The target is acyl carrier protein from the FCB group.

Target sequence: MTEPSQDRVRTGIRDAFRRIAPEVDLESIDPSANLREEADLDSVDALNLIVLLDENLGVEIPESDYDQITTLADMRRYLTARIPGG

Starting nanobody, numbered sequentially along the chain: EVQLVESGGGLVQPGGSLRLSCAASGRTFDIYGMGWFRQAPGKGRELVASIRLSDDSTYYPDSVEGRFTISRDNAKRMVYLQMNSLRAEDTAVYYCAALPKSSSLLSIDYWGQGTQVTVSS

Predicted starting complex, target first:
Amino acid sequence: MTEPSQDRVRTGIRDAFRRIAPEVDLESIDPSANLREEADLDSVDALNLIVLLDENLGVEIPESDYDQITTLADMRRYLTARIPGG
Amino acid sequence: EVQLVESGGGLVQPGGSLRLSCAASGRTFDIYGMGWFRQAPGKGRELVASIRLSDDSTYYPDSVEGRFTISRDNAKRMVYLQMNSLRAEDTAVYYCAALPKSSSLLSIDYWGQGTQVTVSS
């Protein structure tokens, strides 16, 4: 995959977190750890994040896929594979 | 089990207002948040308001910010969506959803049947 797609995904995730949990420093999060635990997200935060990712990147995440985005690394992989134009 | 019933939809002119209600019943002690979603014809379901029940914090996407207000009455087990300055693009079926205290990233198991809002001159 191209470098620009990875940059768009990282920016889209950062912008989403800036809106729902601005105190979270994504650069300090272990990419392989459980994202909800690391960022201290509740179920409302998680819902808002999913919607913001769709808004920011154009990637609809169906409920059946939620177990594929439980870490930051998985989320980046999932979104990069599905971002429009890539 | 949680049951959700929406009401208050209808036909309204542009610039008008509607107040939607969502009555929650059943085993509501596991509900951590509530949300209003809408689905326009041929489009996906999108969030228009959410509220965290522990502290009443709210979230709105840019498309409705400043026009829609989510609120609740815990004693009556009610959640409301006040929609002001309505536009044609707000036409959709509106759904109430309950957000459980799930350990997964997201699981929305409880949806209402929907109430139609039509904004037309």

All structures and effects described here come from computational prediction of the binding interface, not from measurement.

## Trial 1: Y32E

With Y32E in CDR1, predicted affinity rises. The tyrosine only packs against target D42. Glutamate keeps that contact, hydrogen-bonds to the side chain and backbone of target S43, and forms a salt bridge with target R36. These polar partners probably suit a carboxylate better than a ring. This design becomes the parent sequence.

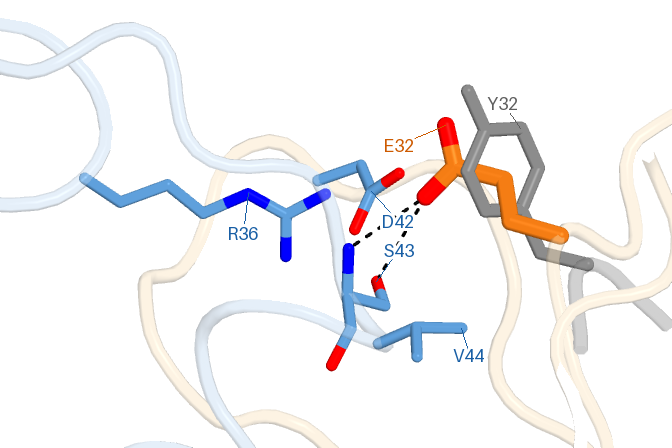
Y32E near target R36, D42, S43 and V44, with the old side chain gray, the new one orange and target residues blue. Each close-up shows one of several predicted models, with close polar atoms joined by dashes; the text follows the consensus of the predictions, so the two can differ.

## Trial 2: Y59Q

The CDR2 replacement Y59Q leaves predicted affinity essentially unchanged. Tyrosine packs against target N48 and L52, glutamine against N48 and V51. Trading one hydrophobic neighbor for another appears neutral, and the parent sequence stays.

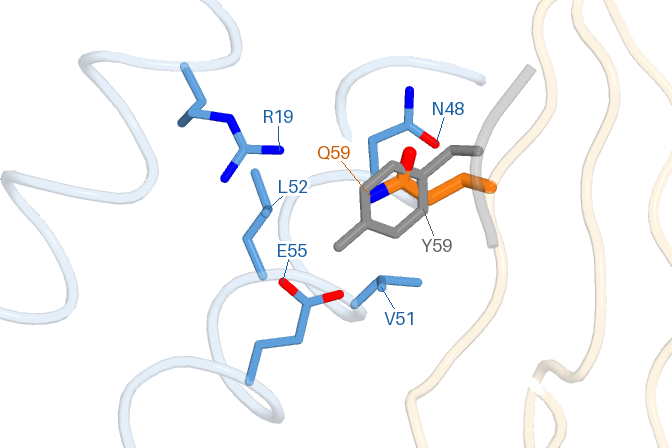
Y59Q with target R19, N48, V51, L52 and E55.

## Trial 3: E32Y and K101L

Combining E32Y with K101L in CDR3 gives a lower predicted affinity. The restored tyrosine only grazes target S43 and V44, giving up glutamate's hydrogen bonds and salt bridge. Binder residue 101 is peripheral as either lysine or leucine, so the reversal of trial 1 is the likelier cause. Neither replacement is kept.

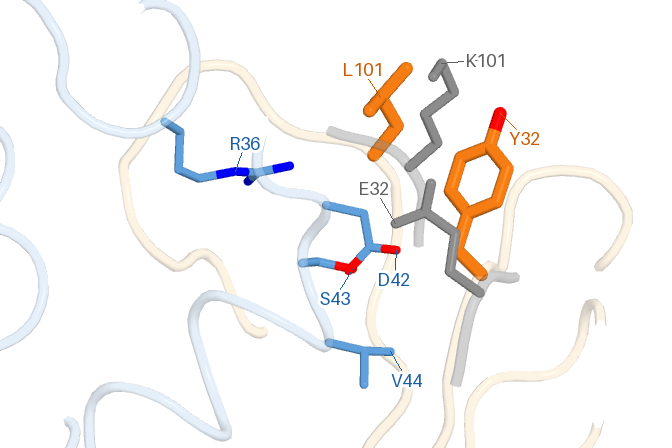
E32Y and K101L with target R36, D42, S43 and V44.

## Trial 4: Y59M and S104D

The design carrying Y59M and, in CDR3, S104D is expected to be a stronger binder. Methionine keeps tyrosine's contacts with target N48 and L52 and adds V51, plausibly because its flexible, nonpolar chain fits this helical surface. Binder residue 104 loses its backbone hydrogen bond to target R36, while binder S103 gains one and E32 loses its salt bridge there. This trial alone cannot divide the credit. Both replacements enter the parent sequence.

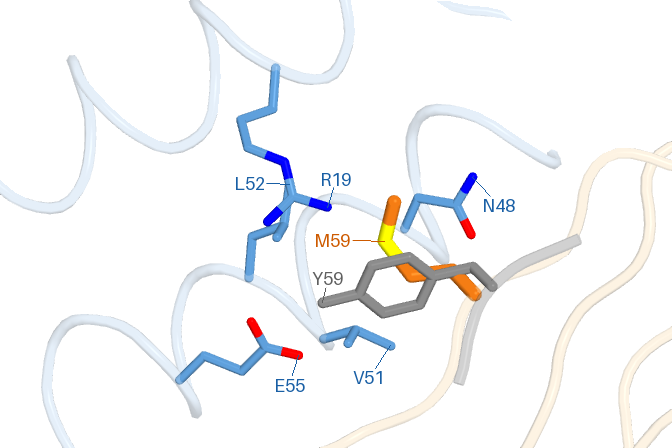
Y59M with target R19, N48, V51, L52 and E55.

## Trial 5: R52N

Predicted affinity falls with R52N in CDR2. Arginine forms salt bridges with target D42 and D45 while packing against V44. The shorter, neutral asparagine keeps only the packing, which suggests that this acidic patch needs a positive partner. R52 stays.

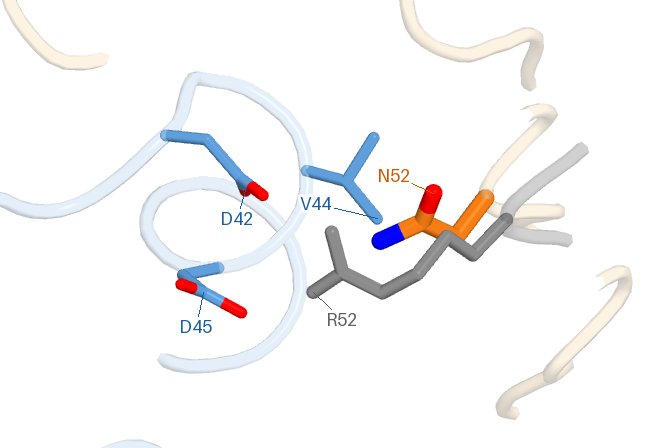
R52N with target D42, V44 and D45.

## Trial 6: M59Y and S103D

For M59Y together with S103D in CDR3, predicted affinity is lower. Tyrosine touches the same target residues as methionine: N48, V51 and L52. The backbone hydrogen bond of binder residue 103 moves from target R36 to N34, and binder R45 loses its backbone pairing with target E63. Either replacement could be responsible, and both are dropped.

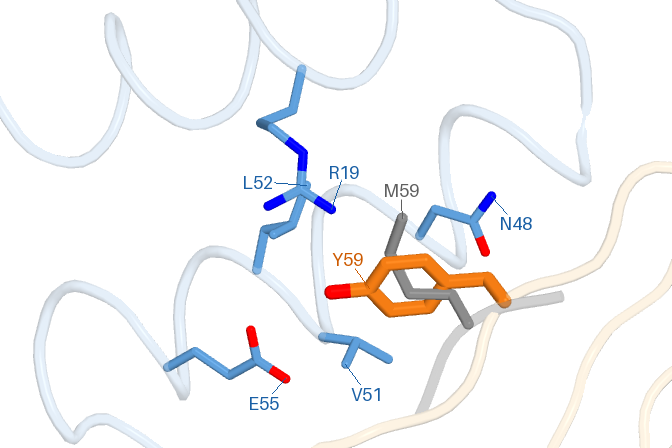
M59Y with target R19, N48, V51, L52 and E55.

## Trial 7: E32I and I51P

Pairing E32I with I51P in CDR2 makes predicted affinity fall sharply, and no reliable bound arrangement emerges. Isoleucine cannot make glutamate's hydrogen bonds to target S43. Binder I51 only brushes target V44, but proline could distort the strand leading to binder R52. Both explanations are conjecture, and the parent sequence stands.

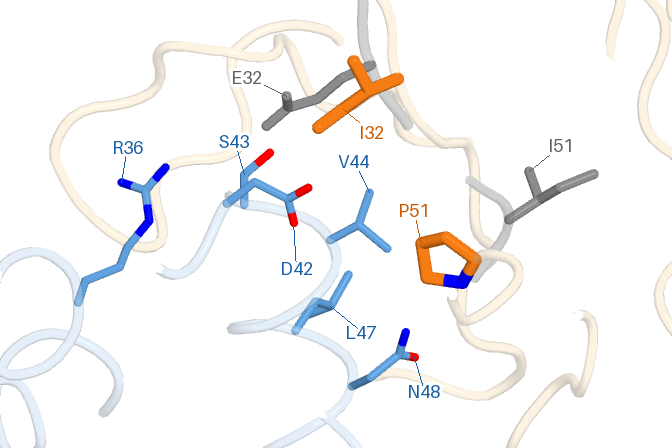
E32I and I51P with target R36, D42, S43, V44, L47 and N48.

## Trial 8: M59Y

On its own, M59Y is expected to give a weaker binder. Tyrosine retains the packing on target N48, V51 and L52 and even adds a hydrogen bond to E55, so the contacts do not explain the loss. The comparison does support a contribution from methionine in trial 4, and M59 stays.

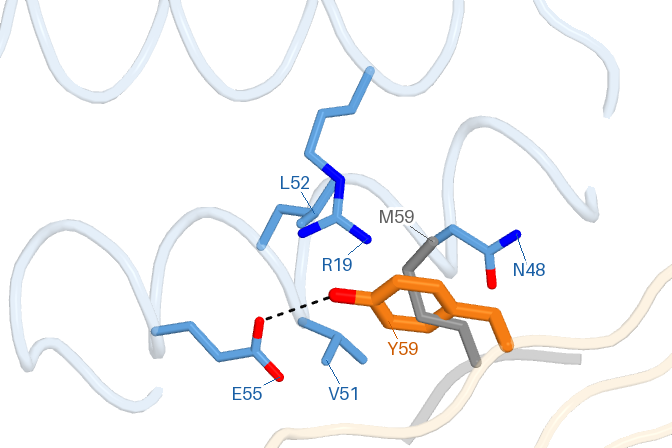
M59Y with target R19, N48, V51, L52 and E55.

## Trial 9: S50K

Predicted affinity is far lower with S50K in CDR2. The small serine hydrogen-bonds to target N48, whereas the lysine design cannot be placed on the target with confidence. A long, charged side chain may be hard to accommodate beside the nonpolar target V44 and L47. The replacement is discarded.

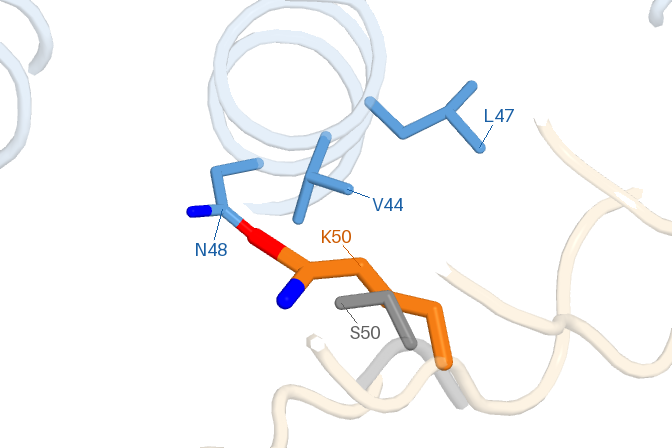
S50K with target V44, L47 and N48.

## Trial 10: M59Y and K101A

When M59Y is combined with K101A, predicted affinity falls. Tyrosine again shares methionine's packing partners. Binder K101 has no consistent target contact, and alanine merely grazes target S43. The result resembles that of M59Y alone, with no evident rescue by alanine, so the parent sequence is retained.

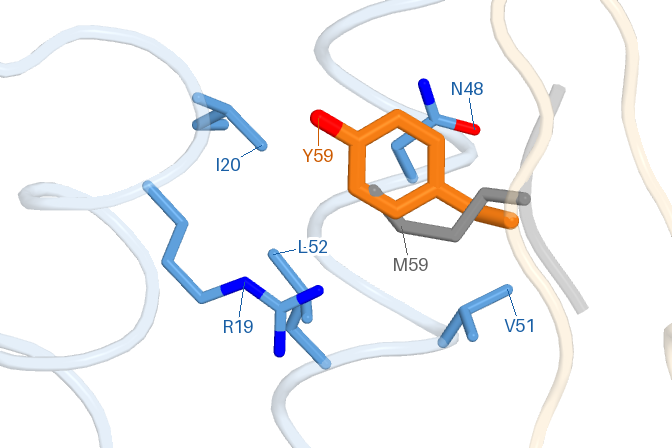
M59Y with target R19, I20, N48, V51 and L52.

## Trial 11: R52L

The R52L design is expected to be a much weaker binder. Leucine packs against target D42 and V44 but cannot form arginine's salt bridges with D42 and D45. Binder E32 regains its salt bridge with target R36, which does not compensate. A nonpolar group beside the acidic patch may explain why leucine fares worse than asparagine. R52 is kept.

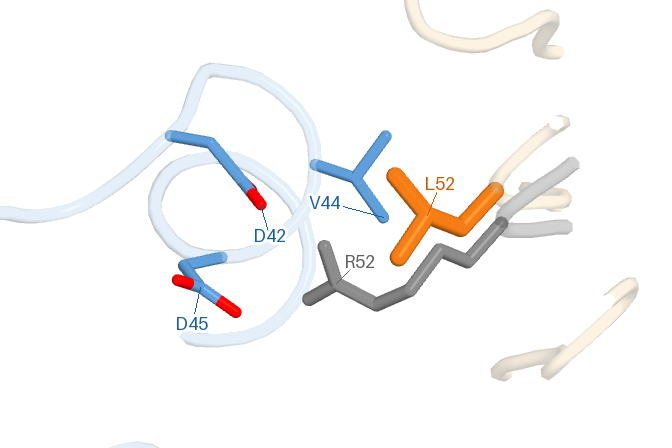
R52L with target D42, V44 and D45.

## Trial 12: S50P

Predicted affinity is higher with S50P. Serine's hydrogen bond to target N48 gives way to proline packing against target L47 and V51, and the binder's own L47 gains contact with target I50. A compact, nonpolar ring seems to suit this hydrophobic helix face better than a hydroxyl. P50 joins the parent sequence.

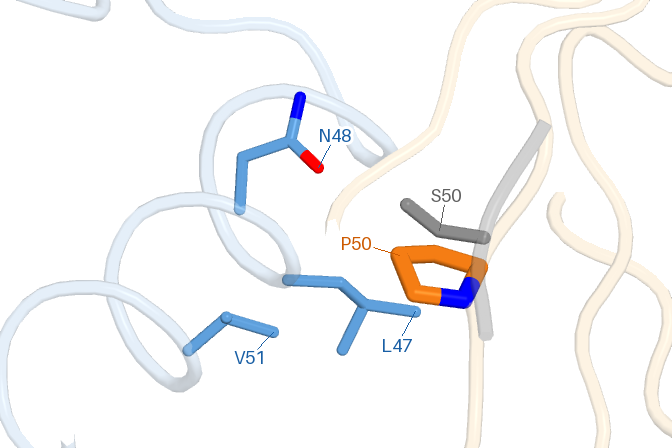
S50P with target L47, N48 and V51.

## Trial 13: P50I and M59S

Together, P50I and M59S leave predicted affinity about level. Isoleucine packs against target L47 and N48, where proline contacts L47 and V51. Serine exchanges methionine's broad packing for a hydrogen bond to target N48. The replacements may each be neutral or may offset one another, and neither is carried forward.

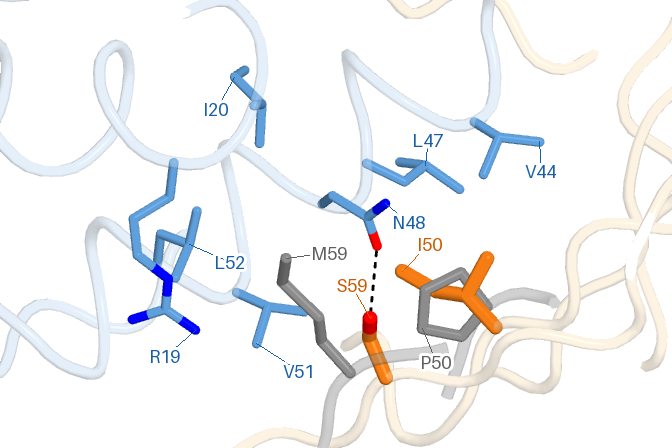
M59S and P50I with target R19, I20, V44, L47, N48, V51 and L52.

## Trial 14: R52Y and L99Y

With R52Y and the CDR3 replacement L99Y, predicted affinity falls steeply. Binder Y52 still packs against target V44 but lacks the salt bridges to D42 and D45. Binder Y99 keeps leucine's contacts with target S43 and L47 but loses V44. Removing arginine is already known to cost predicted affinity, so the effect of L99Y remains unclear. Both are dropped.

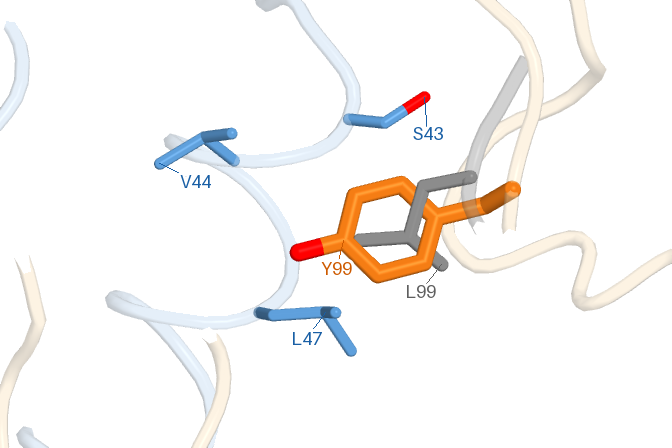
L99Y with target S43, V44 and L47.

## Trial 15: L106V and S107W

Predicted affinity rises when L106V and S107W are made in CDR3. Valine gives up leucine's packing on target Y66 and only brushes R36. Where serine has no consistent contact, tryptophan lies against target R36, A46, L47, I50, Y66 and I69. Its broad ring covering this mostly hydrophobic patch probably drives the gain, although neither replacement is tested alone. The pair is carried into the parent sequence.

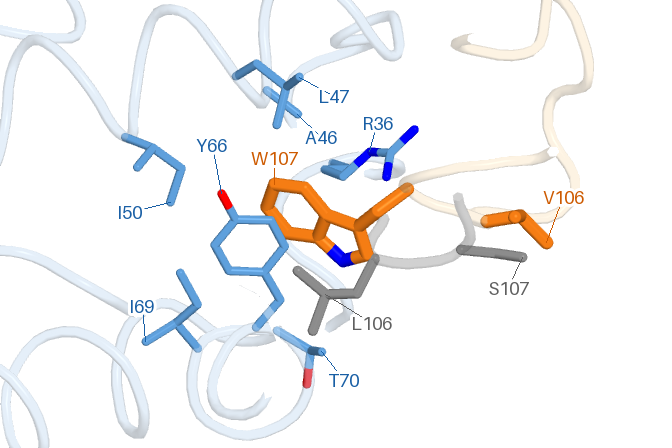
S107W and L106V with target R36, A46, L47, I50, Y66, I69 and T70.

## Trial 16: P50L and W107D

The combination of P50L and W107D has a far lower predicted affinity. Leucine keeps proline's contact with target L47 and adds V44 and N48. Aspartate loses all of tryptophan's packing and finds no stable partner. Uncovering the hydrophobic patch is the likelier cause, though leucine may contribute. The parent sequence is unchanged.

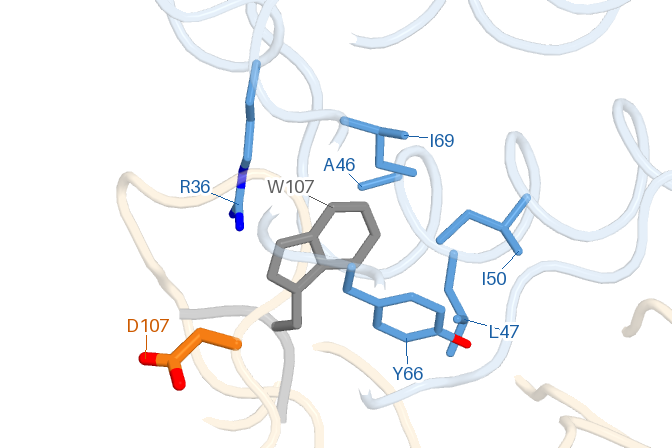
W107D with target R36, A46, L47, I50, Y66 and I69.

## What the predictions favor

The best design comes from trial 15 and carries Y32E, S50P, Y59M, S104D, L106V and S107W. Its interface is confidently modelled, and its predicted affinity is far higher than at the start.

Final sequence: EVQLVESGGGLVQPGGSLRLSCAASGRTFDIEGMGWFRQAPGKGRELVAPIRLSDDSTMYPDSVEGRFTISRDNAKRMVYLQMNSLRAEDTAVYYCAALPKSSDLVWIDYWGQGTQVTVSS

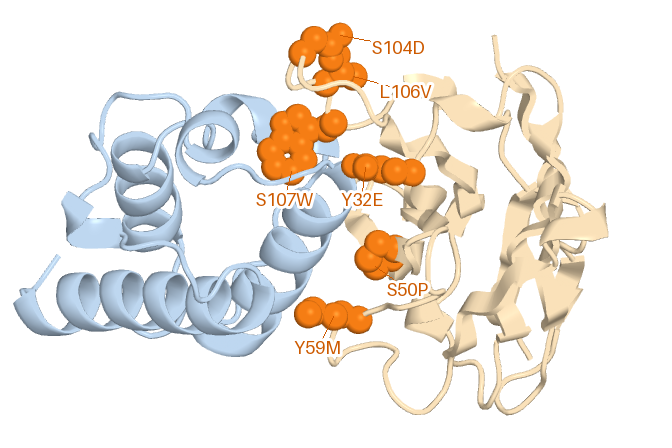
The final complex, with the target pale blue, the binder pale orange and side chains that differ from the start as orange spheres.

Around target D42, S43 and D45, the predictions favor polar partners: arginine at binder position 52 for salt bridges, and glutamate at 32, whose hydrogen bonds to S43 persist while its salt bridge to R36 comes and goes.

Along the target helix bearing V44, L47, I50 and V51, they favor nonpolar packing from a compact proline at binder position 50 and a flexible methionine at 59, supported by the unchanged binder F37, L47 and L99. The patch extending to target Y66 and I69 appears to want a large aromatic residue, here tryptophan at binder position 107. The separate value of binder D104 and V106 is unresolved.

The predictions argue against neutral replacements for binder R52, lysine at 50 and a return to tyrosine at 32 or 59. Aspartate at 107 and proline at 51 also look risky, though each appears only alongside another replacement.